Designing a minibinder against dihydroneopterin aldolase

The binder covers a patch of bacterial dihydroneopterin aldolase where two tryptophans lie in and beside a short helix, next to strands bearing charged side chains and a loop rich in proline and small residues.

The target sequence is: MDKIFLRELKVETIIGFWEWERRLKQVVSIDLEIGTDARIAAACDGIAGTLNYEQLAKRLLEFVGESKYQMVETLATAVGRIVVAEFGAPWVKVSVAKPGAIPKAREVGVVIERTAADYA

The starting minibinder, 90 residues long, is: GLSILELYKYVDEIMVVIIEVVIERGKDDEEDFLKALEEYGISYDEEALKKLIKLFRKFFKKYYGNEDASPEQRQKNLREMIWELIEIVQ

Computed backbone of the complex, before any changes:
């Protein structure tokens, strides 16, 4: 499967279970891999054959920045819904990470995979 | 000692006080911090209190200080201070 990717989309958001986390924005890092058929874009050498990743990134920056989820799993599920349901992706792999949340670990987070059937 | 959950709940309460005083009220005064601890019913002995006051001042300096830190640097500083707080509370 060919894939479009977006790596390390950084967003300040309210995320976490603890009360202090409800009061202070934290940075999350979002990675996407999105199923595509690169042959379609290559056949016409045109934007019409591919996903509008600029529009997707803008949508996600706004959505995630305004969100107030407790769990990274919930945030990741909501991000996956946008990619699949709003942007018509057949498949997405979403990673949501909290950099530096655990001492001596670069990051901790969740990775999910979703298809259109997961949101039907 | 405290269970992991109980430890983190206590840390959460103290972090809420620090954030409220420093960020929401914009205060760096020890007296405001001590009053806020008392308002929240947070118990401490004298040695722990000295360490908490030091951490409170460090939070103000590193989070709101004269430096124009990036969001990532502020978050790194915050996480480091939370681990210092965990050591104080244990």
């Amino acid at each position: 499967m060919d894939k479009i990717f977006l790596r390390e989309l950084k967003v300040e958001t309210i995320i976490g279970f603890w009360e202090w986390e409800r009061r202070l924005k934290q940075v999350v890092s979002i990675d996407l891999e999105i199923g595509t058929d690169a042959r379609i874009a290559a056949a016409c050498d045109g934007i019409a054959g591919t996903l509008n990743y600029e529009q997707l990134a803008k949508r996600l920056l706004e959505f995630v920045g305004e969100s107030k989820y407790q769990m990274v799993e919930t945030l990741a599920t909501a991000v996956g819904r946008i990619v699949v349901a709003e942007f018509g992706a057949p498949w997405v792999k979403v990673s949501v990470a909290k950099p530096g949340a655990i001492p001596k670990a670069r990051e901790v987070g969740v990775v999910i995979e979703r298809t259109a059937a997961d949101y039907a | 000692g405290l269970s992991i959950l109980e430890l983190y709940k206590y840390v959460d309460e103290i972090m809420v006080v620090i954030i409220e005083v420093v960020i929401e009220r914009g205060k760096d005064d020890e007296e405001d911090f001590l009053k806020a601890l008392e308002e929240y019913g947070i118990s401490y002995d004298e040695e722990a209190l000295k360490k908490l006051i030091k951490l409170f001042r460090k939070f103000f300096k590193k989070y709101y200080g004269n430096e124009d830190a990036s969001p990532e640097q502020r978050q790194k500083n915050l996480r480091e201070m939370i681990w210092e707080l965990i050591e104080i509370v244990q």

Binder helix 1 lies against the target's Trp18, Glu19, Trp20, Arg23 and Leu24. Helix 4 also meets the target's Trp20, and reaches across the strands and the loop around its Gly100.

All structures and outcomes here are computed predictions, and none has been measured in an experiment. Each mutant makes substitutions in the best binder so far, the parent sequence, and replaces it only by ranking better.

1. What happens with leucine in place of Val16 and isoleucine in place of Glu20? The mutant ranks worse. In helix 1, Leu16 keeps valine's contacts with the target's Glu19, Trp20 and Arg23, while Ile20 rests against that arginine, which glutamate only grazed. Extra bulk or the loss of a nearby negative charge may be responsible.

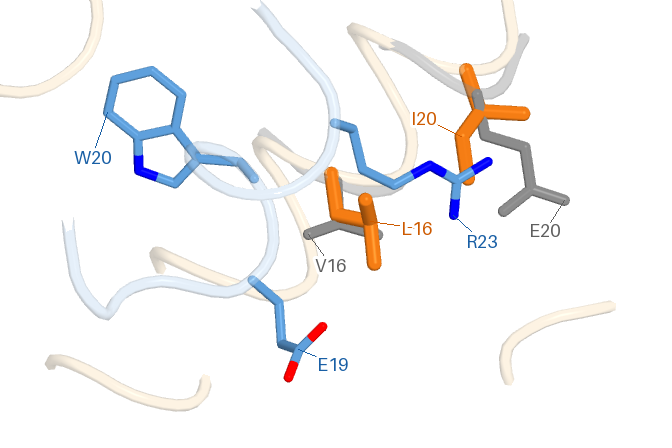
Leu16 and Ile20 (orange) replace Val16 and Glu20 (gray) beside the target's Glu19, Trp20 and Arg23 (blue). Only one of the repeated predictions is pictured each time, with dashes for its possible hydrogen bonds; only those that persist from model to model count as bonds in the text.

2. How about aspartate in place of Glu20 and arginine in place of Lys76? This pair is predicted to bind better and enters the parent sequence. Arg76 in helix 4 reaches the target's Gly100, where lysine had no lasting contact, while Asp20 still only brushes the target's Arg23. The binder's Gln75 also gains a hydrogen bond to the backbone of the target's Pro99. Either substitution could account for the gain.

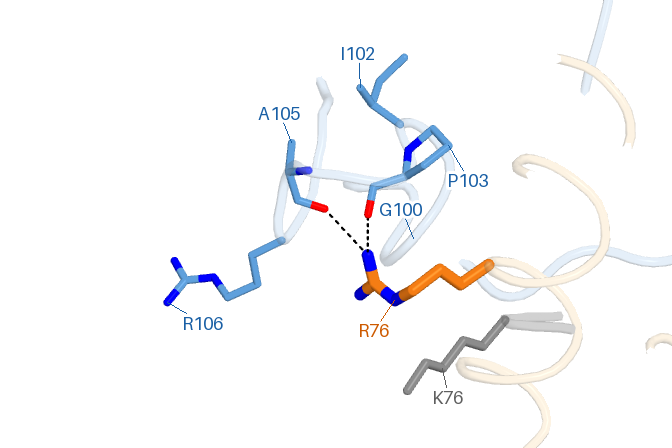
Arg76 replaces Lys76, shown with the target's Gly100, Ile102 and Pro103.

3. What does tyrosine in place of Arg79 do? It ranks better and is carried forward. On helix 4, arginine formed a salt bridge with the target's Glu21 but sat near its positively charged Lys98. Tyrosine hydrogen bonds to that lysine, keeps a hydrogen bond to the target's Gln26, and lies against its Trp20, Gly100 and Ala101. Trading repulsion for a hydrogen bond probably helps, as may the ring's packing.

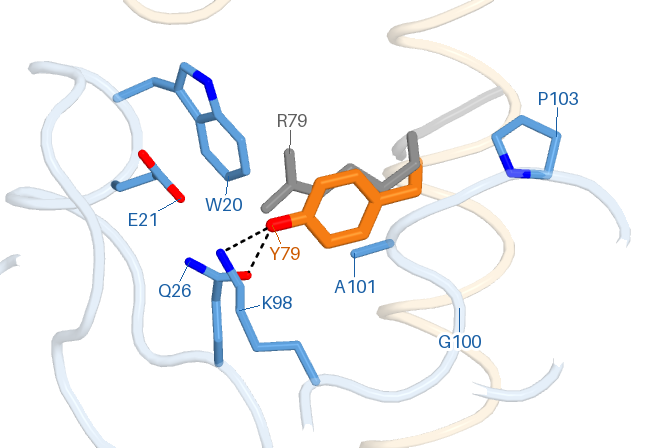
Tyr79 replaces Arg79 among the target's Trp20, Glu21, Gln26 and Lys98.

4. What comes of lysine in place of Glu13 and phenylalanine in place of Ile82? The ranking hardly moves, so neither is kept. Position 13 stays clear of the target either way. Phe82 in helix 4 touches the target's Trp18 as well as Trp20, with no net benefit to the pair.

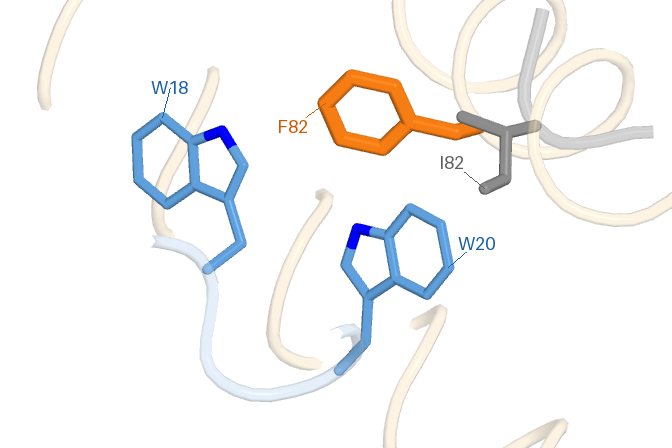
Phe82 replaces Ile82 beside the target's Trp18 and Trp20.

5. How does helix 4 take histidine in place of Glu72 and threonine in place of Leu78? Predicted binding is worse. His72 touches the target's Lys10, Val27 and Pro99 but lacks glutamate's salt bridge to the lysine. Thr78 still meets the target's Trp20, with a smaller, more polar side chain. Both changes could carry a cost.

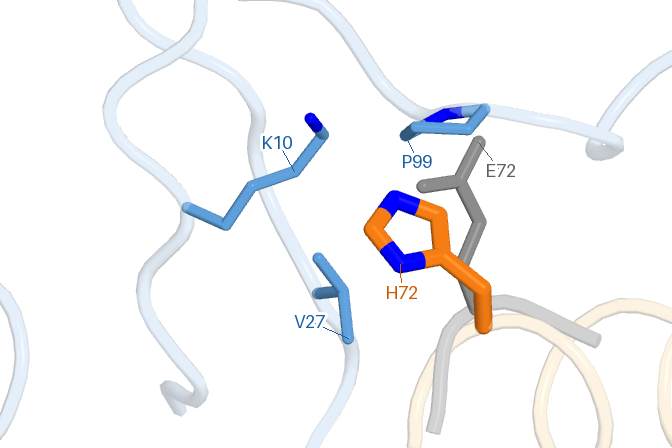
His72 replaces Glu72 near the target's Lys10, Val27 and Pro99.

6. And phenylalanine in place of Ile82 alone? It ranks level with the parent sequence, which keeps isoleucine. The ring again spans the target's Trp18 and Trp20, suggesting that isoleucine already supplies enough hydrophobic contact here.

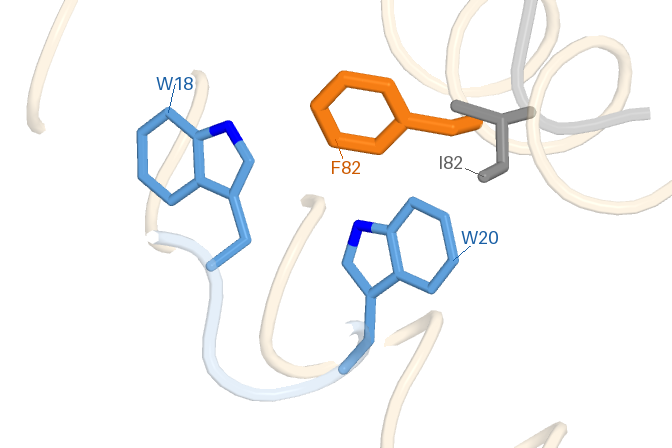
Phe82, as a single substitution, sits by the target's Trp18 and Trp20.

7. What about arginine in place of Tyr40 and asparagine in place of Gln75? Together they rank worse. Asn75 preserves the hydrogen bonds to the backbone of the target's Val27 and Pro99. Arg40 in helix 2, however, brings positive charge near the target's Arg23, which loses its salt bridge to the binder's Glu24. Repulsion is a plausible cause, though the shorter Asn75 may contribute.

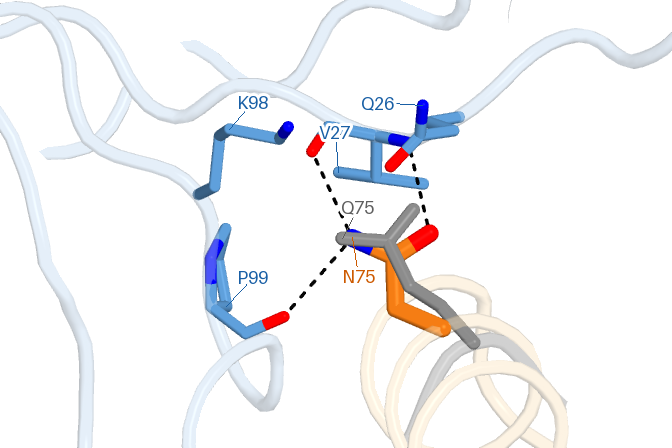
Asn75 replaces Gln75 beside the target's Gln26, Val27 and Pro99.

8. What follows from leucine in place of Asp12 and arginine in place of Gln75? The mutant is predicted to bind far worse. Both original residues hydrogen bonded to the target's backbone, Asp12 at Glu19 and Trp20, and Gln75 at Val27 and Pro99. Leucine's side chain cannot make such bonds, and arginine is longer and charged. The mutant cannot be placed reliably on the target, so its new contacts are unknown.

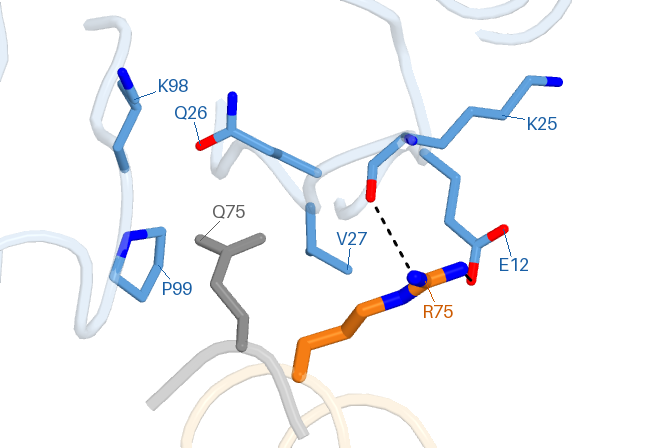
Arg75 replaces Gln75, drawn with the target's Gln26, Val27, Lys98 and Pro99.

9. How do serine in place of Val16 and glutamine in place of Leu78 fare? They rank far worse. Ser16 only skims the target's Glu19, Trp20 and Arg23, where valine sat snugly, and Gln78 meets the target's Leu24 instead of Trp20. Taking hydrophobic cover away from that tryptophan is the likely problem.

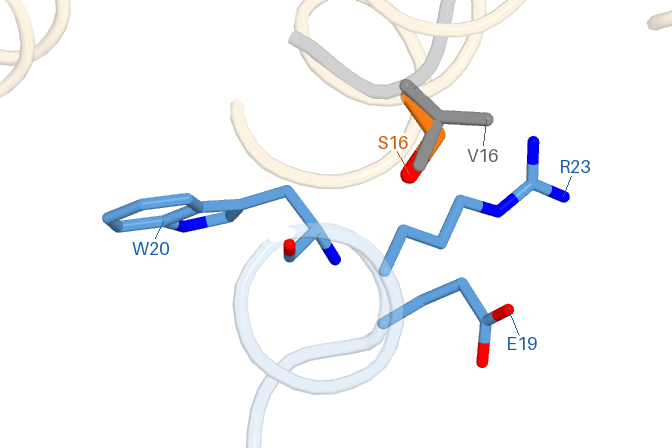
Ser16 replaces Val16 near the target's Glu19, Trp20 and Arg23.

10. What if lysine returns in place of Arg76? Predicted binding is about the same, and arginine stays. Lysine scarcely reaches the target's Gly100, so that contact seems to matter little, at least with the binder's Tyr79 present.

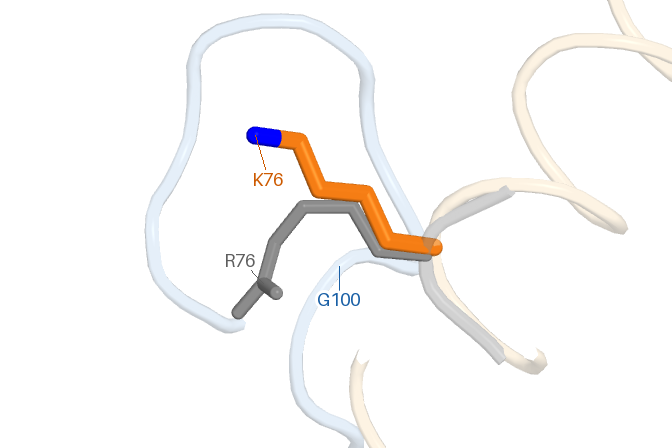
Lys76 replaces Arg76 near the target's Gly100.

11. Does threonine in place of Ile4 change anything? The mutant ranks about the same and is set aside. Neither side chain at this helix 1 position makes steady contact with the target.

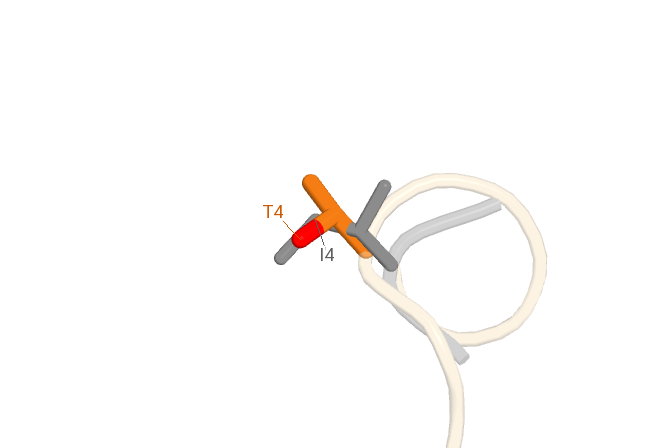
Thr4 replaces Ile4, with no target residue close enough to draw.

12. What is the effect of proline in place of Asp20 and serine in place of Glu24? The result ranks worse. Both positions lose touch with the target's Arg23, removing the salt bridge from Glu24. Proline may also distort helix 1, so the cause is not isolated.

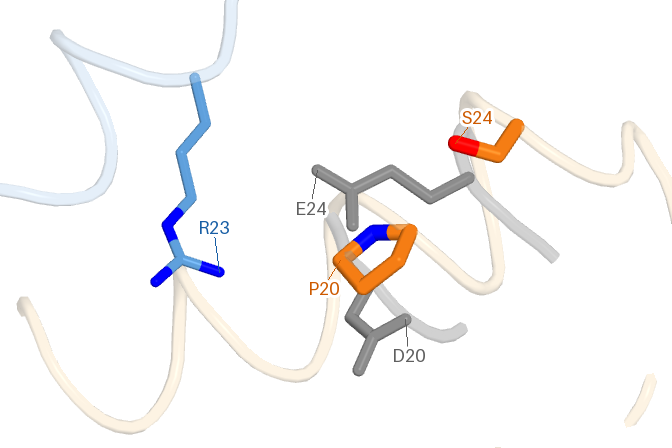
Pro20 and Ser24 replace Asp20 and Glu24, shown with the target's Arg23.

13. How does methionine in place of Glu72 compare? It is predicted to bind worse. Methionine lies against the target's Lys10, Val27 and Pro99 but has no charge to pair with the lysine. This lone substitution suggests that the added packing cannot make up for the salt bridge.

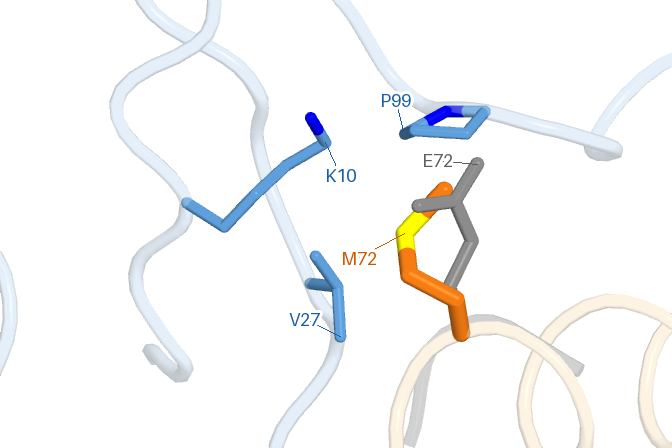
Met72 replaces Glu72 beside the target's Lys10, Val27 and Pro99.

14. What about tryptophan in place of Tyr63 and aspartate in place of Glu72? This mutant ranks worse. Trp63 in helix 3 makes fuller contact with the target's Leu24, although the binder's Ile23 loses contact with that leucine. Asp72 keeps the salt bridge to the target's Lys10 but no longer reaches its Pro99. Either loss might matter.

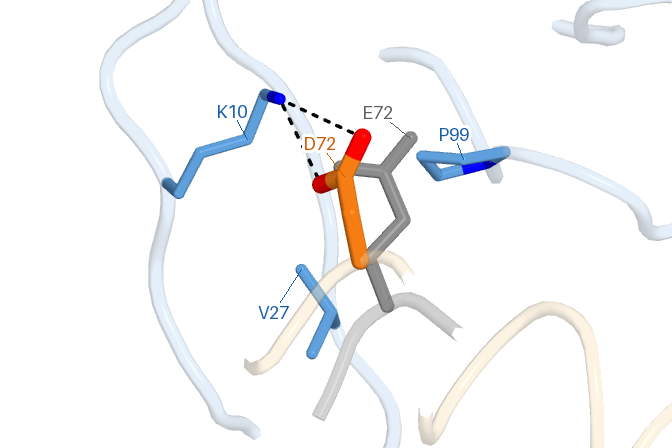
Asp72 replaces Glu72 near the target's Lys10, Val27 and Pro99.

15. And arginine in place of Tyr63, again with aspartate in place of Glu72? Predicted binding worsens here too. Arg63, like tyrosine, only grazes the target's Leu24. Asp72 still pairs with the target's Lys10 but comes near its negatively charged Glu8. The shorter acid is common to both mutants, which casts suspicion on it without proving it responsible.

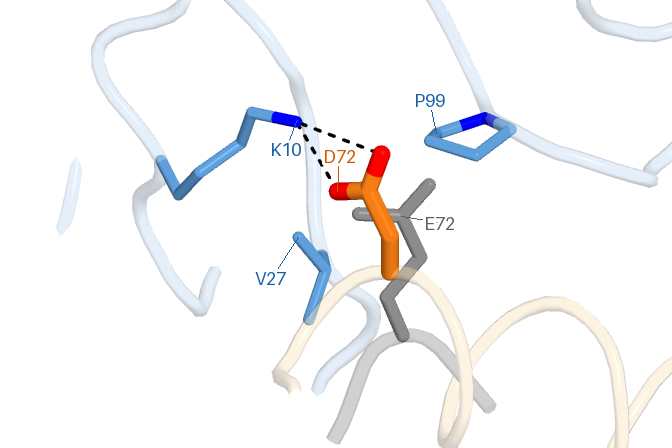
Asp72 stands in for Glu72 beside the target's Lys10, Val27 and Pro99.

16. What does alanine in place of Gly65 do? The ranking is essentially unchanged, and glycine remains. This helix 3 position has no lasting contact with the target, with or without the methyl group.

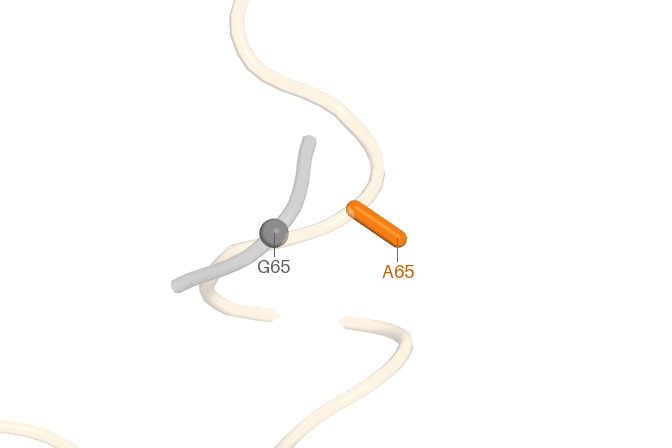
Ala65 replaces Gly65, with no target residue nearby.

17. Does valine in place of Ile53 matter? It ranks about even with the parent sequence and is not kept. Neither residue engages the target, and helix 3 appears to tolerate the smaller one.

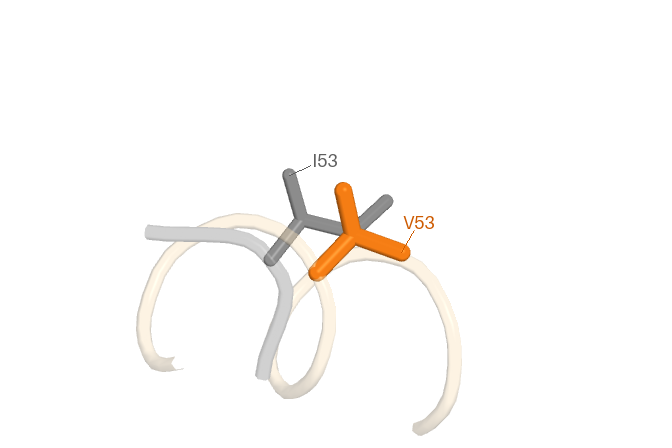
Val53 replaces Ile53, with no target residue in view.

18. What happens with aspartate in place of Glu24 and tyrosine in place of Pro71? The pair is predicted to bind worse. Tyr71 in helix 4 keeps proline's contact with the target's Glu12 and adds its Val27, but Asp24 falls short of a salt bridge with the target's Arg23. The binder's Ile23 also slips off the target's Leu24. The lost bridge is a plausible explanation, though tyrosine could share the blame.

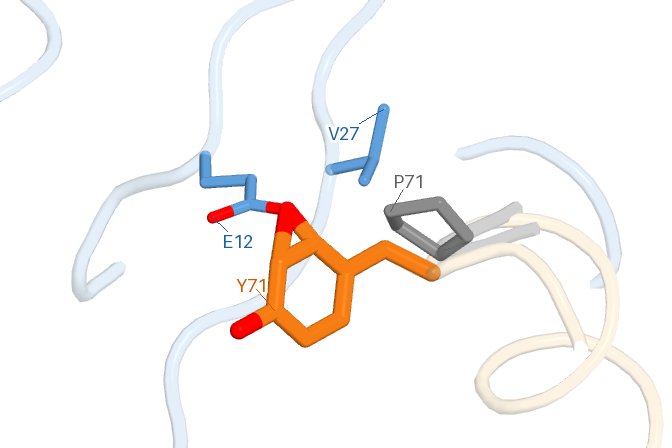
Tyr71 replaces Pro71 beside the target's Glu12 and Val27.

The best design overall is mutant 3, which carries Asp20, Arg76 and Tyr79, has a confidently predicted interface, and ranks far better than the start.

Its sequence is: GLSILELYKYVDEIMVVIIDVVIERGKDDEEDFLKALEEYGISYDEEALKKLIKLFRKFFKKYYGNEDASPEQRQRNLYEMIWELIEIVQ

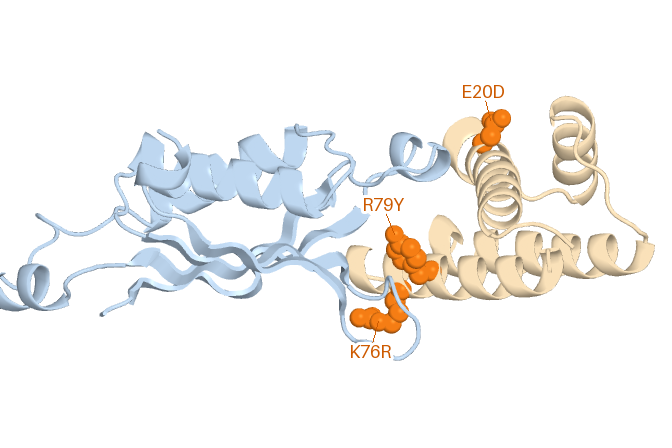
The final complex shows the target in pale blue and the binder in pale orange, with side chains that differ from the start as orange spheres.

The predictions favor a binder that surrounds the target's Trp20 with hydrophobic side chains, here Met15, Val16, Ile19, Leu78 and Ile82. Making binder positions 16 and 78 polar together is very costly, while a larger ring at 82 adds nothing evident. The clearest single gain is tyrosine at 79, a neutral ring that can hydrogen bond to the target's Gln26 and Lys98.

Around that center, the favored design hydrogen bonds to the target's backbone through its own Asp12 and Gln75. Its Glu24 and Glu72 pair with the target's Arg23 and Lys10, respectively. Every mutant that replaces one of these four binder residues ranks worse, although only Glu72 is changed alone. The predictions argue against shortening or neutralizing those glutamates, placing positive charge beside the target's Arg23 or Lys98, and assuming that more contact makes a better design.